Designing a minibinder for a lipocalin-like domain-containing protein from Flavobacteriaceae

Target sequence: MRKIFIVSLLLALVTSCKPTIDTKSQVGLKGNWKITNVSYPGAEYFKATSFQIADSKCFIGSTWSFVSNNNKGTMALTQCTDFQSDIVWSITPEKEFTLKFIGEDAKARKVTQGYRMRVANQSANSFQLIDKINVGGNTADIVYQFERTN

Starting binder sequence: QIVALVNLADARFEENADELLELAKEAKKKGKPVTVVIQANAEDDDQRRRYRRIAAELKDLGITVLEEELVNQ

A model of the two together, with the target as the first chain:
């Protein structure tokens, strides 16, 4: 299969969304990571589809790479379905993590919107992304635990 | 509270629906309140059929079902 020009065009479109970044937090995410757990604080029975891609638990074991100096990266699922994508991301001074999937798998599944989550508990080797969602007039959180792999 | 957010466009929808129904039955047996939100593209005929099927099963269990268009919060 051949790569096509569309990836470069989509990267240009994504860069228009983020006026201000938190450089220290972004440098801290540089490198390779794995989601080791997905949790739902305060919920006993919870099921959600993440990013219009797959059930949230399917992201356990997924691999992520972040390049801090150009706000690019990659991710891949390791279970449930074959999905991998180039990504663009940023962290605002308010600790919002922004994410957009820009690879061919994302286009094929029509995953074209951006996502906003919160960065929490950031350290040298771990951090969390928290997706706050509205469900039936209430809020619920999906927490993705990231651990550094290299 | 028990919350389920299911995307009808998910390639694994049938497996997700089966698991959702099991969770809903277990929660109702324990007397827990259950709310299901189903994310759909209202213009997609396949998604509308999937919605009607799972919503009917959930309503037969006495579960509140809400529909949201595919939006990120």

All structures and outcomes described here are computed predictions, and none was measured in an experiment.

Round 1. The starting binder is the first template, the design against which a variant is judged. It receives leucine in place of Lys30, which hydrogen-bonds to the target's Tyr45, and proline in place of Leu70, which rests against the target's Gln52. The variant ranks lower and is set aside. No reliable binding pose emerges, but leucine cannot make lysine's hydrogen bond and proline constrains the backbone, so either could be responsible.

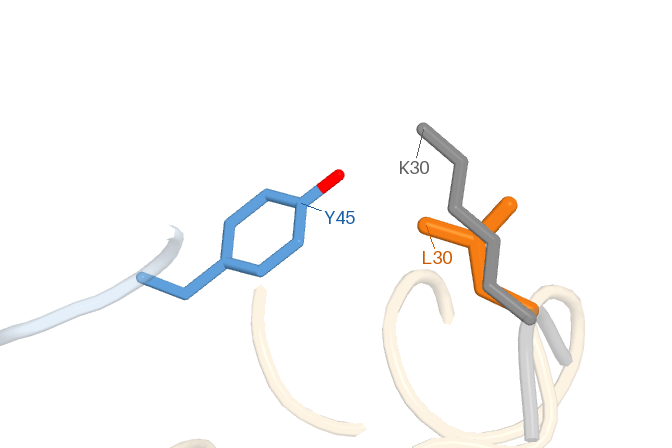
Leucine in place of Lys30 near the target's Tyr45, with the old side chain gray, the new one orange and target residues blue. In every panel, a dashed line is a polar contact in that particular model; only those that persist from model to model count as bonds in the text.

Round 2. Isoleucine goes in place of Val71 and glutamate in place of Gln73. In the template, Val71 grazes the target's Gln113, and Gln73 brushes its Arg116, Asp131, Lys132 and Ile133. The pair underperforms in silico and is dropped. The model cannot place this binder with confidence, and such faint original contacts do not explain why.

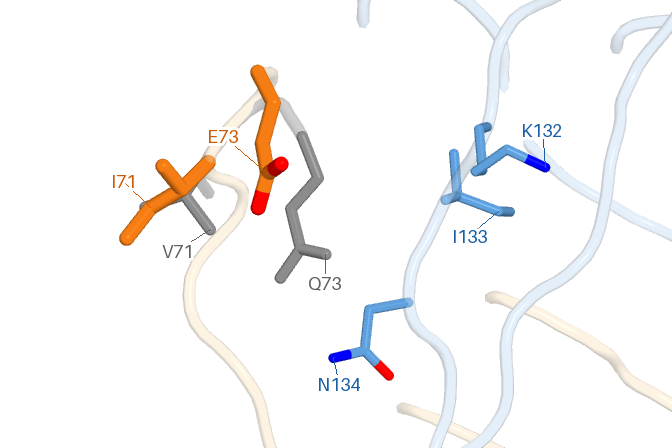
Isoleucine in place of Val71 and glutamate in place of Gln73, with the target's Lys132, Ile133 and Asn134.

Round 3. The binder takes phenylalanine in place of both Leu5 and Leu70. Leu5, in its first strand, makes backbone hydrogen bonds with the target's Lys47 and Thr49 and lies against Ala48 and Ile133, while Leu70 meets the target's Gln52. These mutations are expected to reduce affinity and are not kept. The pose becomes uncertain. A ring at position 5 might crowd the paired strands, though the mutation at 70 could also matter.

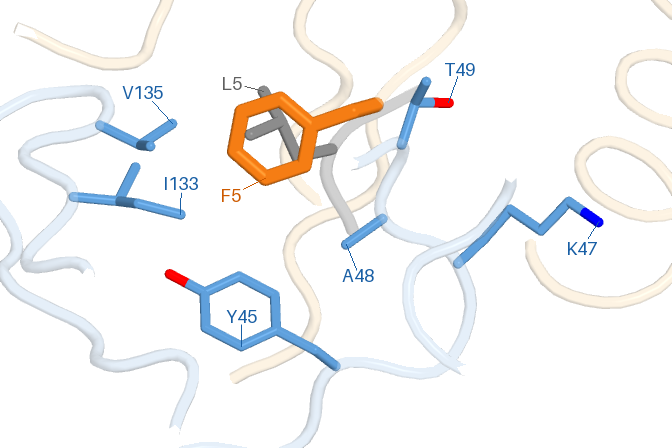
Phenylalanine in place of Leu5, with the target's Tyr45, Lys47, Ala48, Thr49, Ile133 and Val135.

Round 4. The only mutation is valine in place of Ala27, a residue of the binder's first helix that touches the target's Tyr45. It ranks worse, so the template stands. Valine is bulkier than alanine and less at home in a helix, but without a trustworthy pose the cause remains open.

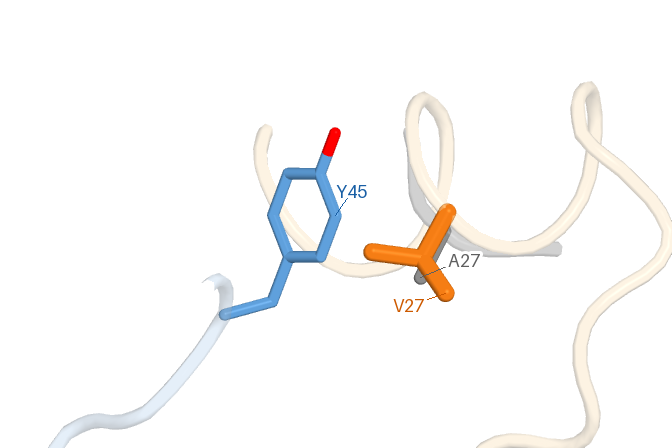
Valine in place of Ala27, beside the target's Tyr45.

Round 5. This variant has leucine in place of Gln1, methionine in place of Glu19 and phenylalanine in place of Leu23. On the target, Gln1 touches Asn138, Glu19 forms a salt bridge with Lys47, and Leu23 leans on Tyr45. The variant underperforms in silico and goes no further. Its position on the target is unresolved. Losing the charge that pairs with Lys47 is one plausible cost among these mutations.

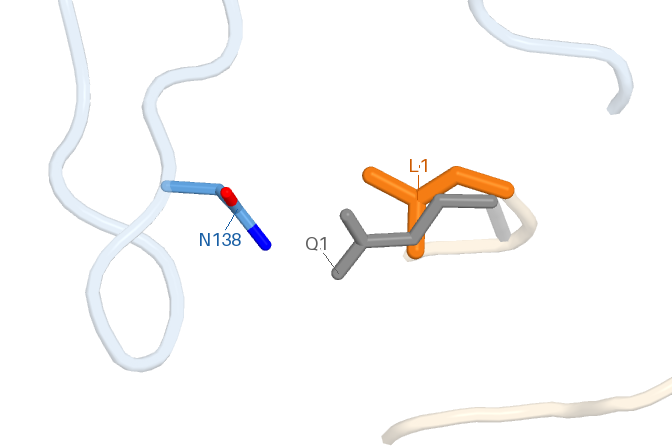
Leucine in place of Gln1, near the target's Asn138.

Round 6. Phenylalanine in place of Leu23 is now paired with isoleucine in place of Leu70. The original leucines contact the target's Tyr45 and Gln52, respectively. Once more the design ranks lower, has no dependable pose and is discarded. Phe23 is shared with round 5, which suggests that a ring fits poorly there, although it is never tested alone.

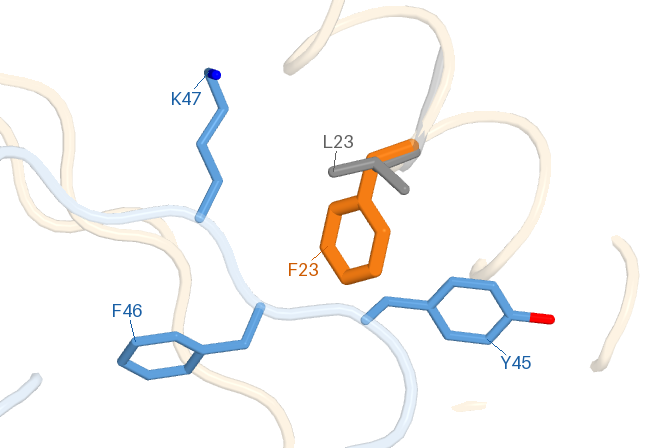
Phenylalanine in place of Leu23, with the variant laid onto the earlier design's pose beside the target's Tyr45, Phe46 and Lys47.

Round 7. The mutations are methionine in place of Lys30, serine in place of Leu66 and histidine in place of Leu70. Lys30 hydrogen-bonds to the target's Tyr45, Leu66 skims its Gly136, and Leu70 sits against its Gln52. The combination is expected to reduce affinity, and the template is unchanged. No convincing pose is found. As in round 1, the bond from Lys30 is given up and Leu70 is replaced, so their effects cannot be separated.

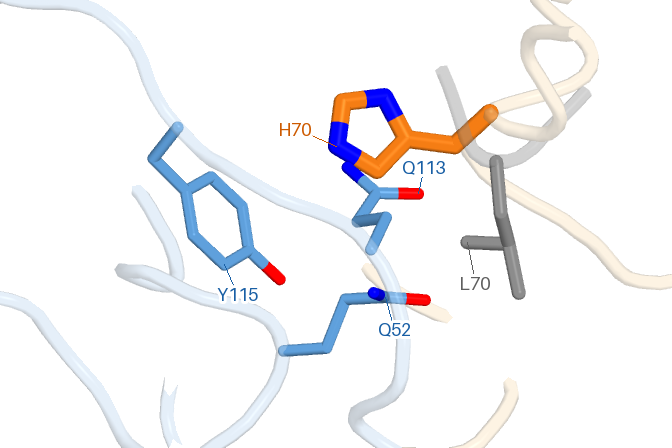
Histidine in place of Leu70, with the variant laid onto the earlier design's pose near the target's Gln52, Gln113 and Tyr115.

Round 8. The binder gets glutamine in place of Asp10, a loop residue in faint contact with the target's Thr49, Ile53, Ala54 and Asp55. This mutation outperforms the template in silico and is carried forward. Gln10 makes no lasting contact itself, but the binder's Ala9 gains a backbone hydrogen bond to the target's Thr49 and touches Ala54, while Leu5 loses its backbone bond to Thr49. The binder's Val37 also reaches the target's Gly136. Removing a negative charge near the target's Asp55 may let the loop settle closer.

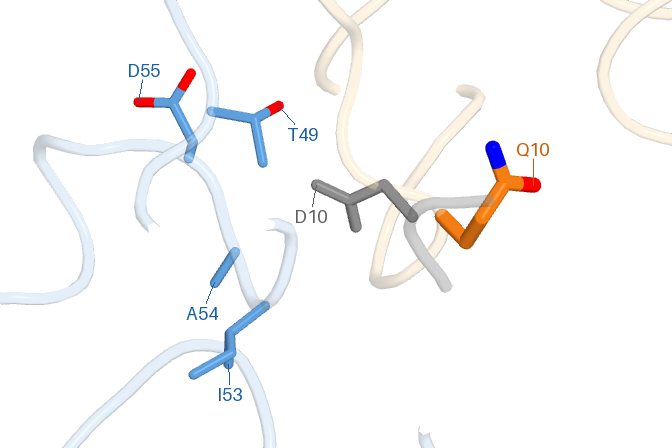
Glutamine in place of Asp10, with the target's Thr49, Ile53, Ala54 and Asp55.

Round 9. Next come valine in place of Ile2, which has no consistent target contact in this template, and proline in place of Ala27, which touches the target's Tyr45. The ranking is essentially unchanged, and neither is adopted. Val2 only brushes Tyr45, and Pro27 keeps alanine's contact. The binder's Lys30 gains a hydrogen bond to Tyr45, but its Lys32 leaves that ring and its Asn72 loses a bond to the target's Gln52, so gains and losses may cancel.

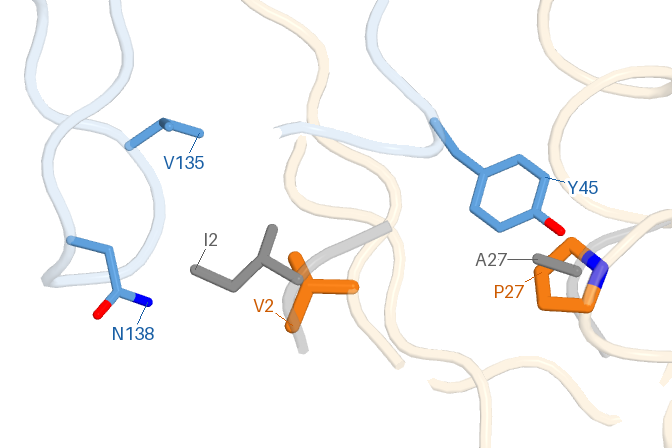
Valine in place of Ile2 and proline in place of Ala27, with the target's Tyr45, Val135 and Asn138.

Round 10. The template receives glutamate in place of Val3, tryptophan in place of Arg12 and serine in place of Leu23. On the target, Val3 lightly touches Tyr45 and Phe46, Arg12 lies against Cys80, and Leu23 contacts both Tyr45 and Phe46. The variant ranks far worse and is abandoned. No pose is credible. Putting a charge and a small polar group beside aromatic rings probably sacrifices hydrophobic contact, and the bulky tryptophan may add to the cost.

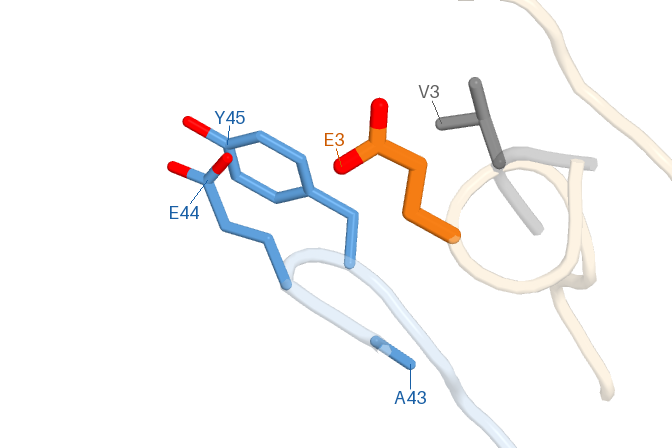
Glutamate in place of Val3, with the target's Ala43, Glu44 and Tyr45.

Round 11. This design carries phenylalanine in place of Val6, serine in place of Asn16 and aspartate in place of Val71. Val6 grazes the target's Lys47 and Val135, Asn16 touches and hydrogen-bonds to Lys47, and Val71 has no stable target contact. Together they are expected to enhance affinity greatly, and all enter the template. Phe6 lies against Lys47, Ser16 keeps a hydrogen bond to it, and Asp71 stays clear of the target. The pose shifts: the binder's Leu5 regains backbone bonding to the target's Thr49 and its Asn7 meets Gln52, while Ala9 and Ala27 lose contacts. A ring along lysine's hydrocarbon stem, with a small polar neighbor, may seat the strand better, but no single mutation can be credited.

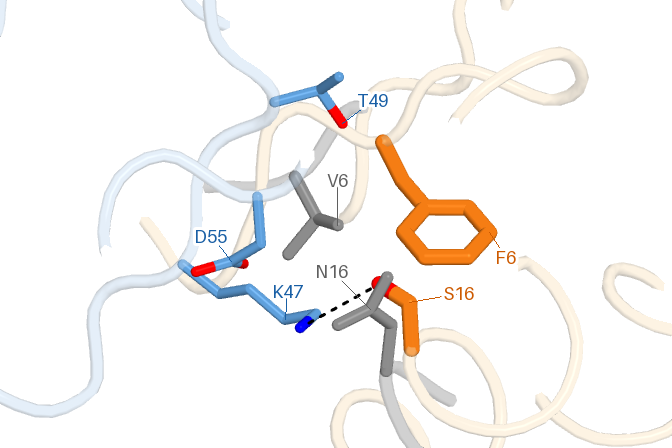
Phenylalanine in place of Val6 and serine in place of Asn16, with the target's Lys47, Thr49 and Asp55.

Round 12. Leucine goes in place of Ile2, which just reaches the target's Tyr45, and glycine in place of Ala9, which just reaches its Arg109. The design ranks higher and becomes the template. Leu2 now rests on Tyr45, and the backbone of Gly9 hydrogen-bonds to Arg109. The binder's Gln1 and Val3 gain backbone bonds with Tyr45, and Gln1 another with the target's Glu44, although Leu23 leaves Tyr45. Longer strand pairing and a more flexible loop are both plausible reasons.

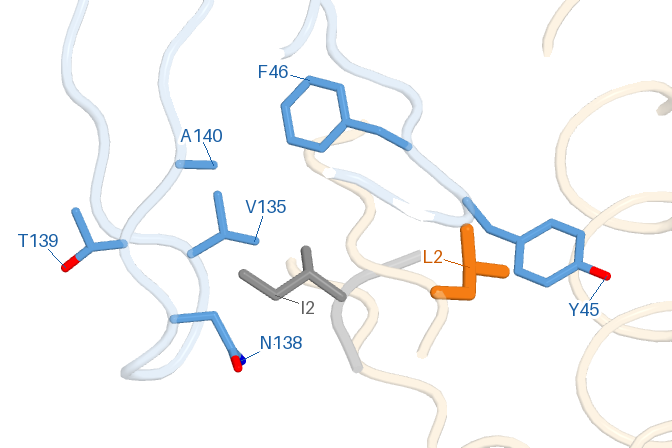
Leucine in place of Ile2, with the target's Tyr45, Phe46, Val135, Asn138, Thr139 and Ala140.

Round 13. The mutations are leucine in place of Val3 and valine in place of Ala27. Val3 pairs its backbone with the target's Tyr45 and Lys47 and nestles against Phe46, Val135 and Asn138, whereas Ala27 no longer holds a target contact. The variant ranks about level, so the template stays. Leu3 keeps valine's contacts and Val27 reaches Tyr45, but the binder's Gly9 and Gln10 lose bonds to the target's Arg109 and Asp55. Compared with round 4, this suggests that the effect of Val27 depends on the surrounding design.

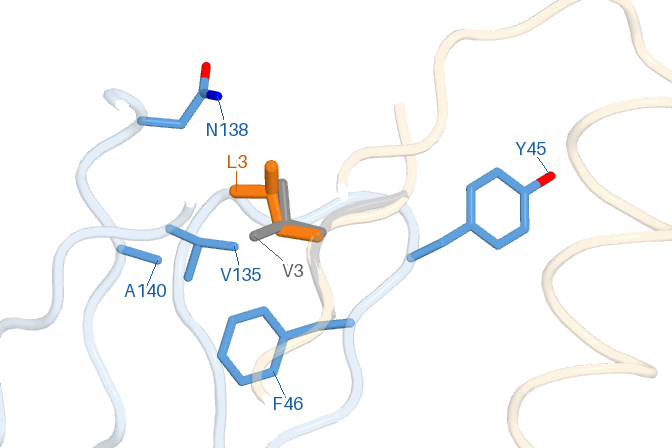
Leucine in place of Val3, with the target's Tyr45, Phe46, Val135, Asn138 and Ala140.

Round 14. The binder's loop takes asparagine in place of Gln10 and tyrosine in place of Arg12. In this template Gln10 hydrogen-bonds to the target's Thr49 and Asp55, and Arg12 touches its Cys80. The pair underperforms in silico by a wide margin and is dropped. Asn10 merely brushes the target's Ile53, Tyr12 lies against its Ala54, Asp55 and Cys58, and the binder's Phe6 loses contact with Lys47. Asparagine may be too short to make glutamine's bonds, and tyrosine may displace the loop.

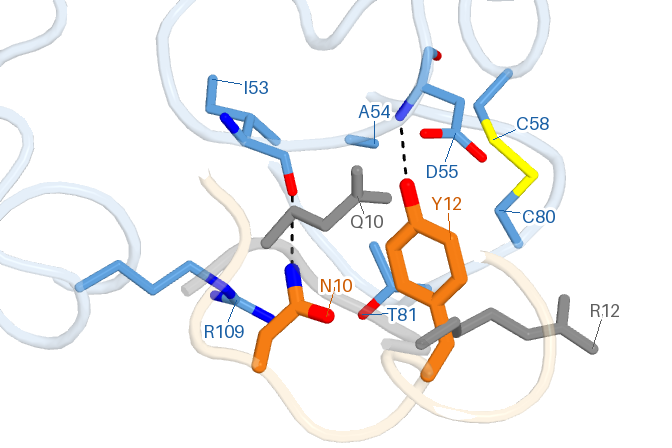
Asparagine in place of Gln10 and tyrosine in place of Arg12, with the old binder laid onto the new pose near the target's Ile53, Ala54, Asp55, Cys58, Cys80, Thr81 and Arg109.

Round 15. Leucine is put in place of the binder's Val3, Ala11 and Ile54. Val3 has the contacts described in round 13, Ala11 makes a backbone bond with the target's Ile53 and touches Thr81, and Ile54 makes no regular target contact. Predicted affinity hardly moves, and the mutations are not retained. Leu3 again matches valine, Leu11 adds contact with the target's Phe83 and Arg109, and Leu54 stays out of the interface. Bonds lost from Gln1 to the target's Asn138 and from Gln10 to its Asp55 may offset the added packing.

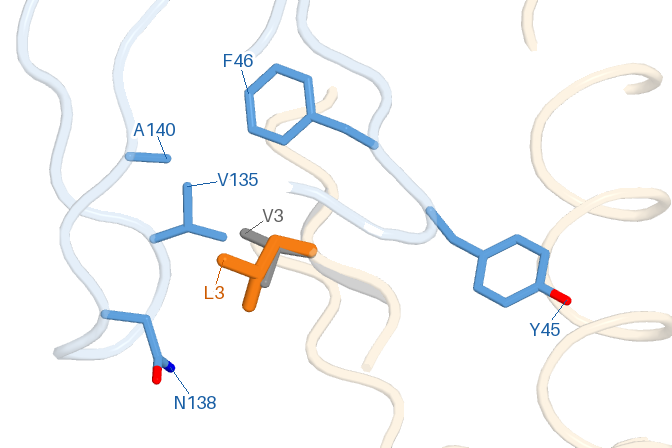
Leucine in place of Val3, shown among the target's Tyr45, Phe46, Val135, Asn138 and Ala140.

Round 16. This variant has histidine in place of both Gln1 and Gln10, and tyrosine in place of Asn72. On the target, Gln1 hydrogen-bonds to Glu44, Tyr45 and Asn138, Gln10 bonds to Thr49 and Asp55, and Asn72 skims Gln52, Lys110 and Gln113. It ranks much lower and is set aside. His10 still bonds to Asp55 and Tyr72 rests on Lys110, but His1 keeps only faint contact with Tyr45 and Asn138. The binder's Gly9 and Thr35 also lose bonds to the target's Arg109 and Asn138. Loosening at the start of the strand is a likely contributor.

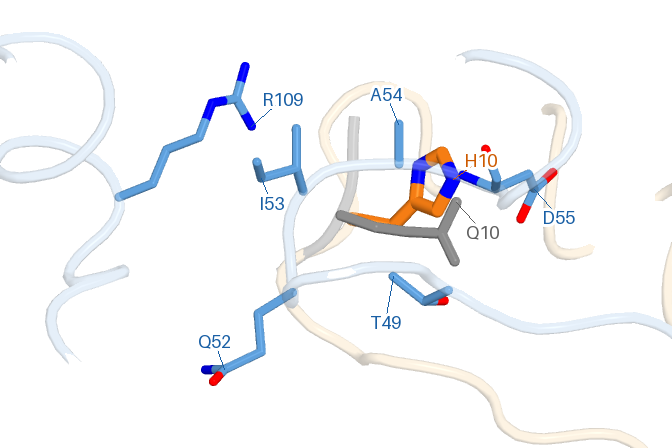
Histidine in place of Gln10, with the target's Thr49, Gln52, Ile53, Ala54, Asp55 and Arg109.

Round 17. The single mutation is histidine in place of Ser16, which hydrogen-bonds to the target's Lys47 and Asp55. It is expected to reduce affinity sharply, and serine is kept. His16 presses against both residues without bonding to either. The binder's Phe6 also loses Lys47, and its Gln10 loses the bond to Asp55. The ring is probably too large for a site where a small hydroxyl serves both charged groups.

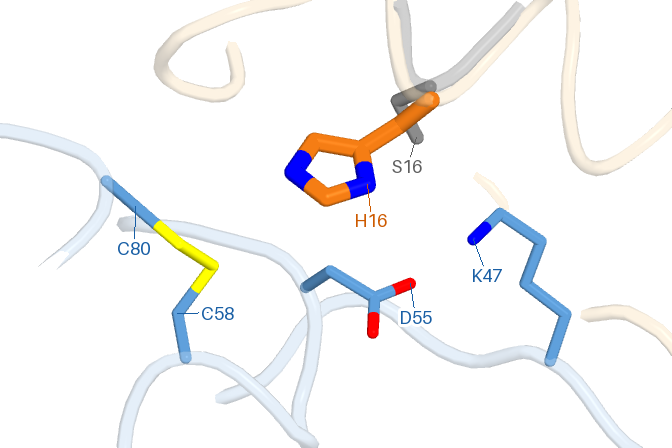
Histidine in place of Ser16, with the target's Lys47, Asp55, Cys58 and Cys80.

The best design overall is the template from round 12, which carries Leu2, Phe6, Gly9, Gln10, Ser16 and Asp71. It ranks far better than the starting binder, and its interface is predicted with confidence.

Final binder sequence: QLVALFNLGQARFEESADELLELAKEAKKKGKPVTVVIQANAEDDDQRRRYRRIAAELKDLGITVLEEELDNQ

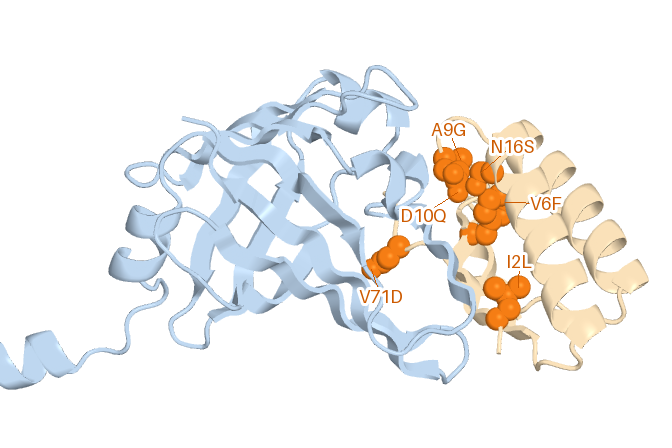
The whole final complex, with the target pale blue, the binder pale orange and the side chains that differ from the start as orange spheres.

The predictions favor a binder whose first strand pairs, backbone to backbone, with the target's Tyr45, Lys47 and Thr49. Gln1 anchors one end, and aliphatic side chains follow: leucine at 2 against the target's Tyr45, valine or leucine at 3 against Phe46 and Val135, and leucine at 5 against Ala48 and Val135. The target's Lys47 is best served by both kinds of chemistry, with the binder's Phe6, Leu20 and Leu23 packed against it, Glu19 supplying the opposite charge, and a small Ser16 bonding to it and to the target's Asp55.

In the binder's loop, the models prefer glycine at 9 and a neutral glutamine at 10 that reaches the target's Thr49 and Asp55, with Arg12 retained beside Cys80. At the edges, the best design keeps Lys30 bonded to the target's Tyr45, Lys32 paired with Glu44, and Leu70 against Gln52. The clearest things to avoid are a negative charge at 10 and a bulky ring at 16, since both positions were changed alone. Charge at 3, rings at 1, 5, 12 or 23, and replacements of Lys30 or Leu70 also appear only in lower-ranking designs, but always alongside other mutations, so those warnings are less certain.